The binder covered a patch of helix, strand and loop on a glutaredoxin domain-containing protein from Pentapetalae, a surface where nonpolar side chains lay among glutamates and arginines. The binder was a nanobody. All structures were computed, and every verdict on binding came from a prediction about the interface, not a measurement.

Target sequence: MESVMKLGGESPVVIFTKSNCCISHSIETLIRSFGANPTIYELDELSNGMEMEKALVELGCKPSVPAVFIGKELVGGSNEIMSLNLRGNKLKQLLIRAKAIWV

Starting nanobody, numbered sequentially rather than by an antibody scheme: DVQLVESGGGLVQPGGSLRLSCAASGFTISSYTMGWFRQAPGKEREFIGAINSGSGFTFYAVSVKGRFTISRDNSKNTLYLQMNSLRPEDTAVYYCAATSFNVLMSQEIADYWGQGTLVTVSS

Predicted starting complex, target first:
Amino acid sequence: MESVMKLGGESPVVIFTKSNCCISHSIETLIRSFGANPTIYELDELSNGMEMEKALVELGCKPSVPAVFIGKELVGGSNEIMSLNLRGNKLKQLLIRAKAIWV
Amino acid sequence: DVQLVESGGGLVQPGGSLRLSCAASGFTISSYTMGWFRQAPGKEREFIGAINSGSGFTFYAVSVKGRFTISRDNSKNTLYLQMNSLRPEDTAVYYCAATSFNVLMSQEIADYWGQGTLVTVSS
Repeated sequence: MESVMKLGGESPVVIFTKSNCCISHSIETLIRSFGANPTIYELDELSNGMEMEKALVELGCKPSVPAVFIGKELVGGSNEIMSLNLRGNKLKQLLIRAKAIWV
Repeated sequence: DVQLVESGGGLVQPGGSLRLSCAASGFTISSYTMGWFRQAPGKEREFIGAINSGSGFTFYAVSVKGRFTISRDNSKNTLYLQMNSLRPEDTAVYYCAATSFNVLMSQEIADYWGQGTLVTVSS
């Protein structure tokens, strides 16, 4: 739990993913399209990746990845991100508030 | 019609305790991830903690972990926040929130909000 919260808070946007996760790539591409530069952690490449994956599931991520932090807060996975994107620029507004992009 | 109504706020001395209630109507609380946020004067709304739908897993902000406890009573369709060891910096309006998604830590994910209840911790 502590490791996920620490890494998730290190930059304005953090994405936890795994190698070969097509859904995570789509979410990364969407966030980059707003001009953000997310920090990417591939859990299958980290020594404590299984511990962090378990923590993400406990926090409600189903599936465990992608898991997106914006402004040091876990927003969620693809469903949460896509919902914010469809709700009148809420995703863009969140990225601006987190100083992940400037308008 | 969905409503969330907070109650139980008030004035308390440092070190004291309060229990906040959030009565829900228009939906079954066990089907939603629910949580508490607070907003101190002049500050942005802050996440306090949440209880996940189904599993009942609870997660807390570091600032309140070990002092605050979230619970629910499905028979009363009510969410609770037990606040212990209160400090002056806990003074805020406390809000109940609910989401149909699985994660509730960012306020932007919340679908429904209560009106808030004021908690004042006087030094």

At the start, Asn52, Phe57 and Phe59 of the binder's CDR2 loop faced the region around target Met1, Glu58 and Leu59. CDR3 reached across the target strand from Glu73 to Gly76 and onto nearby helices. Each round changed the parent, meaning the best design so far.

In the first round, the predicted outcome of changing asparagine 102 to aspartate in CDR3 was no real difference in binding. Both residues rested against target Gly60 and made a backbone hydrogen bond to target Glu80. The aspartate put a negative charge near that glutamate, while binder Val103 gained contact with target Cys61. These effects may have been small or may have cancelled, and the parent was kept.

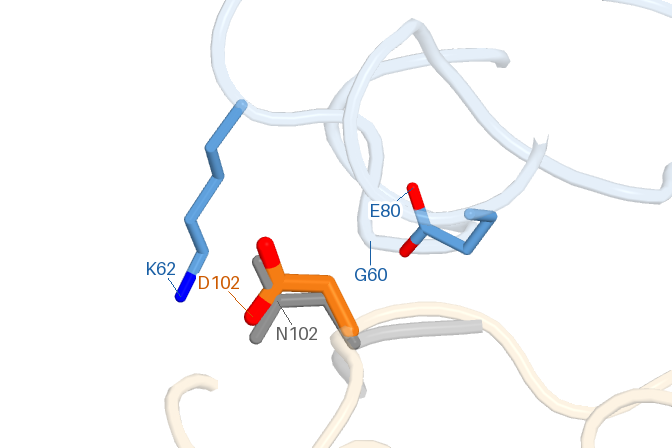
Asparagine 102 to aspartate, with the old side chain in gray, the new one in orange, and target Gly60, Lys62 and Glu80 in blue. Each close-up shows one of several predicted models, with close polar atoms joined by dashes; the text counts only contacts that most of the models share.

Introduced into CDR3, valine 103 to leucine was a setback for predicted binding. Leucine retained valine's contacts with target Gly60, Leu74 and Gly76 and added Cys61, but binder Asn102 lost its backbone hydrogen bond to target Glu80. The longer side chain may have nudged the loop out of place. The change was dropped.

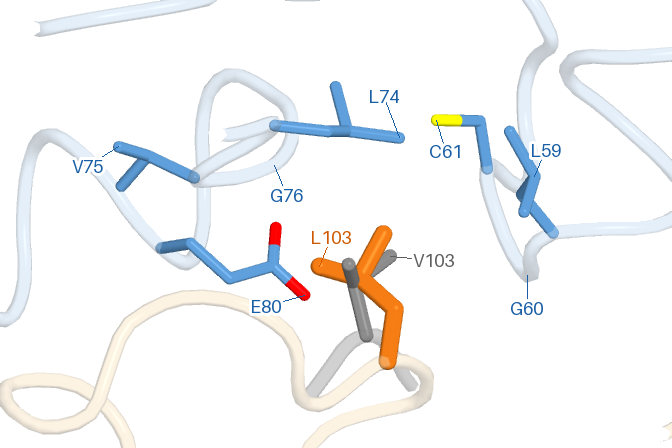
Valine 103 to leucine, near target Gly60, Cys61, Leu74, Gly76 and Glu80.

With methionine 105 to tyrosine and isoleucine 109 to leucine, both in CDR3, the binder was predicted to hold the target more firmly. Methionine had touched target Met5, Glu73 and Leu74; tyrosine lay against Leu59 and Leu74 and hydrogen-bonded to the Leu59 backbone. Binder Leu109 met the same target residues as isoleucine had: Val75, Glu80 and Leu84.

Nearby, binder Phe57, Phe101 and Val103 picked up target Leu59, Arg87 and Glu80, respectively, while binder Phe59 left target Met1 and binder Asn102 left target Gly60 and Glu80. Tyrosine's ring and hydroxyl plausibly suited a nonpolar patch with exposed backbone, but neither change was tested alone. Both were carried forward in the new parent.

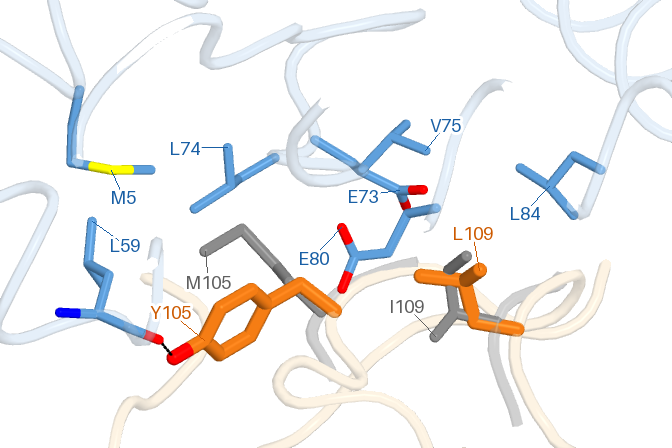
Methionine 105 to tyrosine and isoleucine 109 to leucine, with target Met5, Leu59, Leu74, Val75, Glu80 and Leu84.

Per the model, binding moved neither up nor down from the parent after glutamine 107 to arginine in CDR3. Glutamine had leaned on target Arg97, and the replacement set one positive charge near another. A flexible arginine can turn toward solvent, which may have eased the repulsion. Gln107 stayed in the binder.

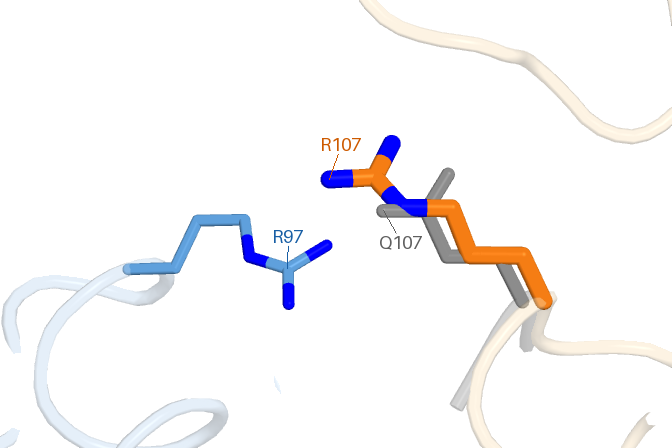
Glutamine 107 to arginine, beside target Arg97.

The computed outcome of pairing tyrosine 105 to asparagine with glutamine 107 to glutamate was a large loss of binding. In the parent, these CDR3 positions had engaged target Leu59, Leu74 and Arg97. The variant could not be placed reliably on the target, so its contacts were unknown. Removal of the ring was a plausible cause, though the two changes could not be separated, and neither was kept.

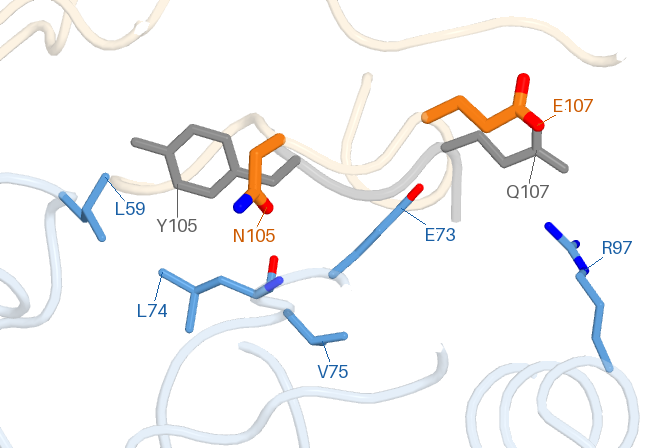
Tyrosine 105 to asparagine and glutamine 107 to glutamate, with target Leu59, Leu74 and Arg97.

Further along CDR3, aspartate 111 to isoleucine was a neutral change for predicted binding. A salt bridge to target Arg87 gave way to a glancing contact, and binder Phe101 also lost touch with that arginine. The bridge apparently contributed little, as is common when water competes for the charges. The parent remained as it was.

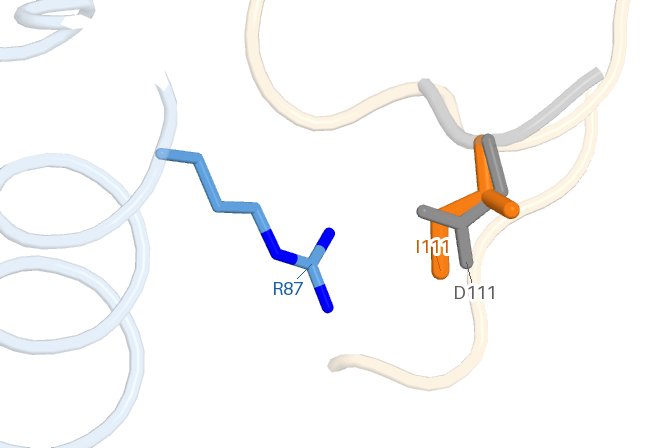
Aspartate 111 to isoleucine, beside target Arg87.

With phenylalanine 57 to isoleucine in CDR2, the modelled binder held the target far less firmly. The ring had covered target Met1, Glu58 and Leu59, whereas isoleucine only grazed Glu58. Binder Asn52 also lost the hydrogen bond it made to the target Leu59 backbone in the parent. Nonpolar character alone seemed insufficient without the ring's reach, and the change was discarded.

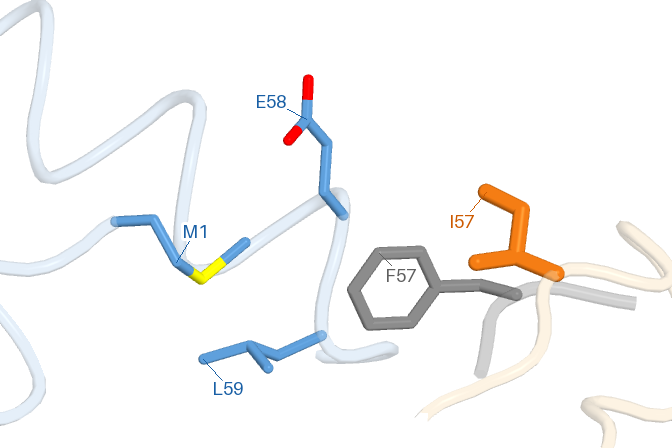
Phenylalanine 57 to isoleucine, with target Met1, Glu58 and Leu59.

After tyrosine 105 to phenylalanine in CDR3, computed binding moved sharply downward. The ring still met target Leu59 and Leu74, but without the hydroxyl its hydrogen bond to the Leu59 backbone disappeared, as did that of binder Asn52. Binder Asn102 regained its backbone bond to target Glu80, evidently without making up the difference. Because the two side chains differ only by the hydroxyl, this round suggested that the group helped anchor the interface. Tyrosine was retained.

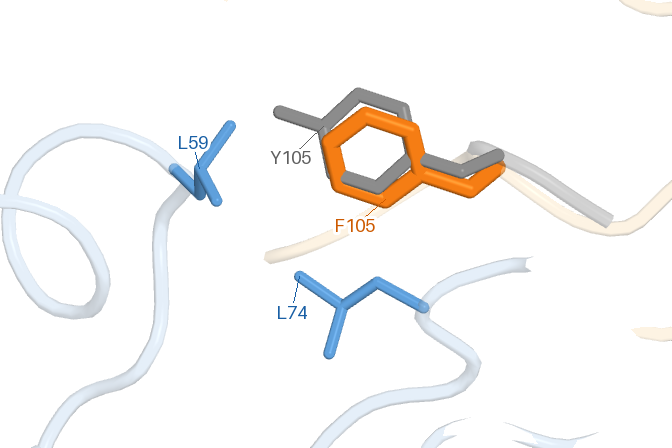
Tyrosine 105 to phenylalanine, with target Leu59 and Leu74.

The predicted result of serine 106 to glycine in CDR3 was a severe loss of binding. Serine had hydrogen-bonded to target Glu73, and the variant gave no trustworthy bound arrangement. Glycine both removes the side chain and loosens the backbone, so either lost contact or a floppier loop could have been responsible. The parent stood.

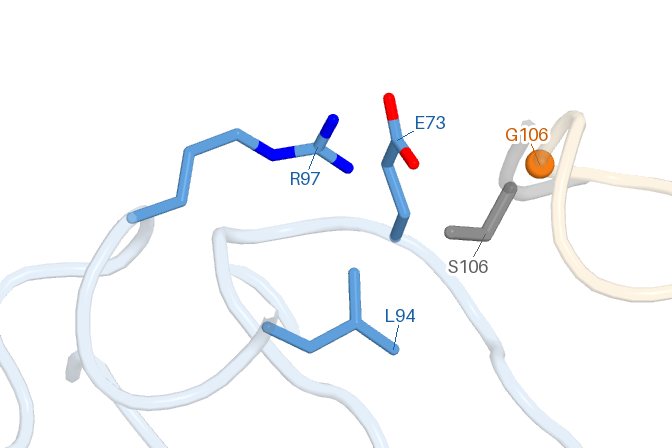
Serine 106 to glycine, near target Glu73, Leu94 and Arg97.

Introduced into CDR2, phenylalanine 57 to serine was a major setback for modelled binding. No dependable complex emerged, but a small polar side chain was presumably unable to replace the ring's broad contact with target Met1, Glu58 and Leu59. The change was not kept.

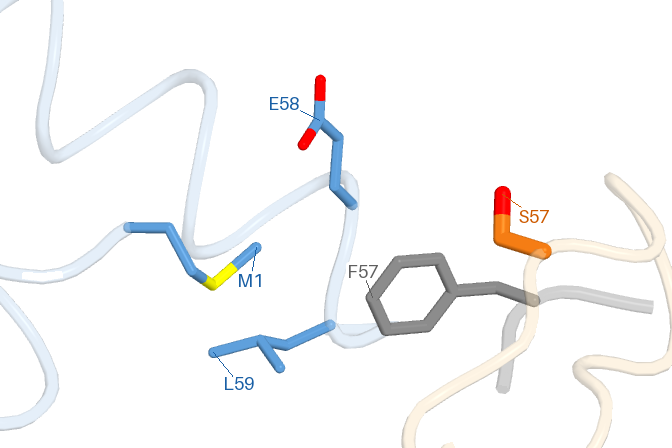
Phenylalanine 57 to serine, with target Met1, Glu58 and Leu59.

With leucine 109 to histidine in CDR3, the binder was expected to hold the target much less firmly. Leucine had nestled among target Val75, Glu80 and Leu84. The variant's placement was too uncertain to read, although a flat, polar ring probably fitted poorly between a valine and a leucine. The binder kept Leu109.

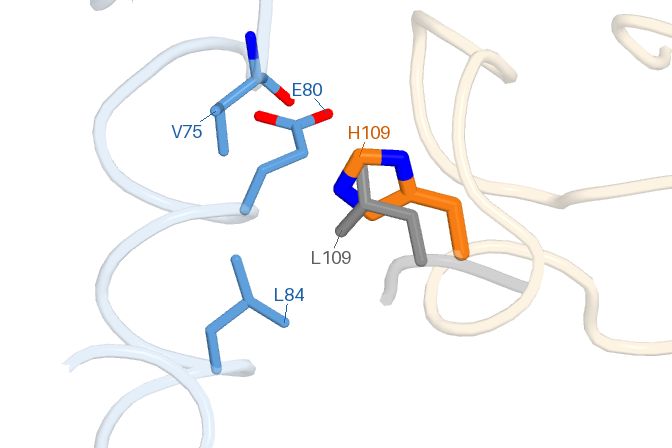
Leucine 109 to histidine, with target Val75, Glu80 and Leu84.

After phenylalanine 57 to serine in CDR2 and glutamate 108 to aspartate in CDR3, predicted binding fell far below the parent's. Binder Glu108 had touched target Leu94 and formed a salt bridge with target Arg97, which a shorter aspartate might struggle to reach. However, there was no reliable structure to inspect, and the serine change alone had already been very damaging. The round therefore said little about aspartate, and both changes were dropped.

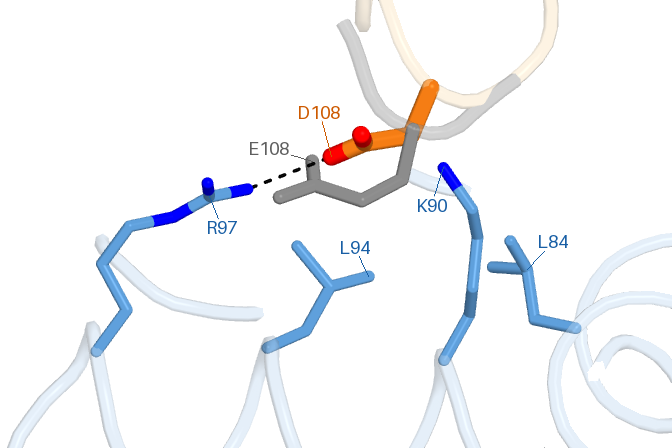
Glutamate 108 to aspartate, near target Leu84, Lys90, Leu94 and Arg97.

The modelled outcome of phenylalanine 57 to asparagine in CDR2 was a loss of binding. Asparagine traded the ring's contacts with target Met1, Glu58 and Leu59 for a hydrogen bond to the Glu58 backbone, and binder Asn102 recovered its backbone bond to target Glu80. These bonds may explain why the penalty was milder than with isoleucine or serine. Phenylalanine stayed.

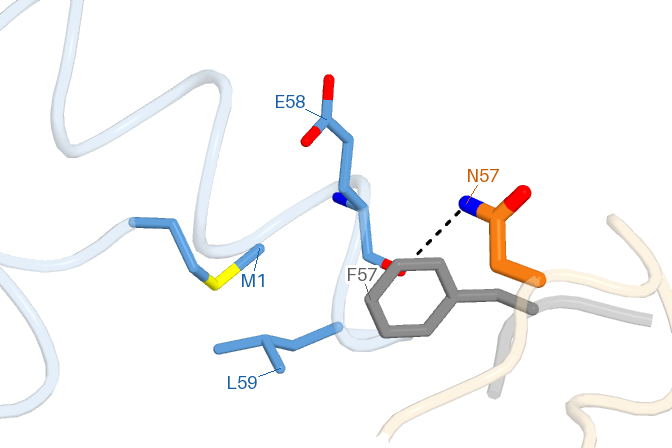
Phenylalanine 57 to asparagine, with target Met1, Glu58 and Leu59.

Introduced together, phenylalanine 57 to isoleucine in CDR2 and tyrosine 105 to leucine in CDR3 were a large setback for predicted binding. The pair removed two rings that had rested on target Leu59, along with the tyrosine's hydrogen bond, and no credible docking was found. Since isoleucine had been costly alone, leucine's share was unknown. Neither change went forward.

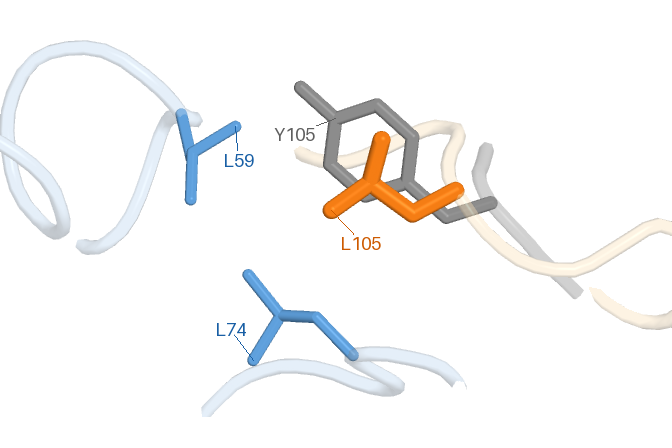
Tyrosine 105 to leucine, with target Leu59 and Leu74.

With asparagine 52 to leucine in CDR2, the binder was computed to hold the target more firmly. A hydrogen bond to the backbone of target Leu59 was replaced by packing against that residue. Burying an amide costs it favorable contacts with water, so a nonpolar side chain may have been the better bargain here. The result also suggested that losing this bond had not by itself caused the earlier setbacks. This variant became the parent.

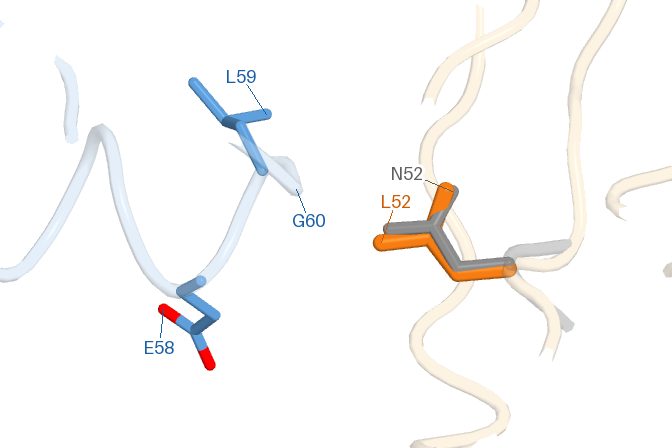
Asparagine 52 to leucine, near target Glu58, Leu59 and Gly60.

Per the model, binding moved upward from that parent after serine 106 to isoleucine in CDR3. In place of serine's hydrogen bond to target Glu73, isoleucine lay against Glu73, Val75 and Leu94, while binder Leu109 gave up its contact with target Val75. Read alongside the glycine variant, this suggested that the position benefited from filling the space between strand and helix, and perhaps from a stiffer backbone. The change was kept.

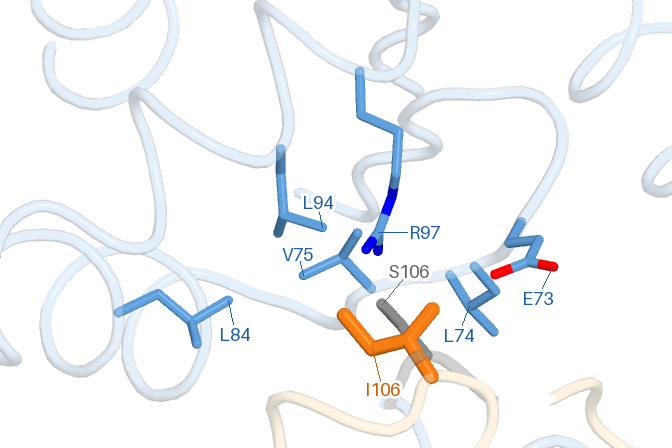
Serine 106 to isoleucine, with target Glu73, Val75 and Leu94.

The best design overall carried asparagine 52 to leucine, methionine 105 to tyrosine, serine 106 to isoleucine and isoleucine 109 to leucine. Its predicted binding was far better than that of the start, and its interface was modelled with confidence.

Final sequence: DVQLVESGGGLVQPGGSLRLSCAASGFTISSYTMGWFRQAPGKEREFIGAILSGSGFTFYAVSVKGRFTISRDNSKNTLYLQMNSLRPEDTAVYYCAATSFNVLYIQELADYWGQGTLVTVSS

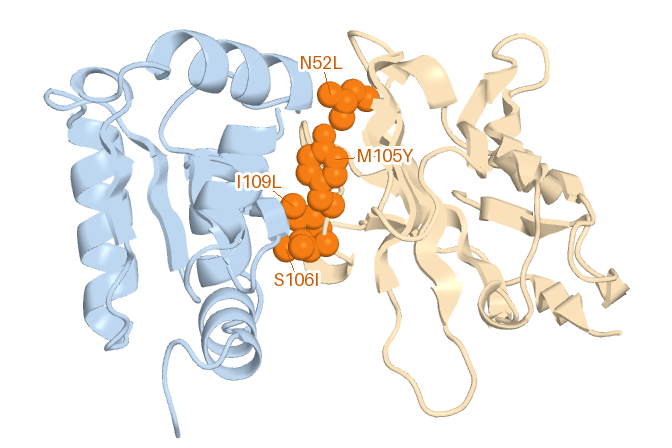
The whole final complex, with the target in pale blue, the binder in pale orange, and side chains that differ from the start as orange spheres.

For this target, the predictions favored surrounding its Leu59 with nonpolar and aromatic binder side chains: leucine at 52, phenylalanine at 57, and tyrosine at 105, whose hydroxyl could also reach the target backbone. They favored branched nonpolar side chains on a second patch, with binder Ile106 against target Val75 and Leu94, and binder Leu109 against target Leu84. At binder position 103, compact valine was preferred to leucine. Binder Phe59, Phe101 and Glu108 also lined the interface, but none was tested alone.

The charge changes tried at binder positions 102, 107 and 111 made little predicted difference, and hydrogen bonds varied in worth, since those at 52 and 106 were profitably exchanged for packing. What the predictions argued against was removing the binder's ring at 57 or its hydroxyl at 105, placing glycine at 106, or putting polar histidine at 109.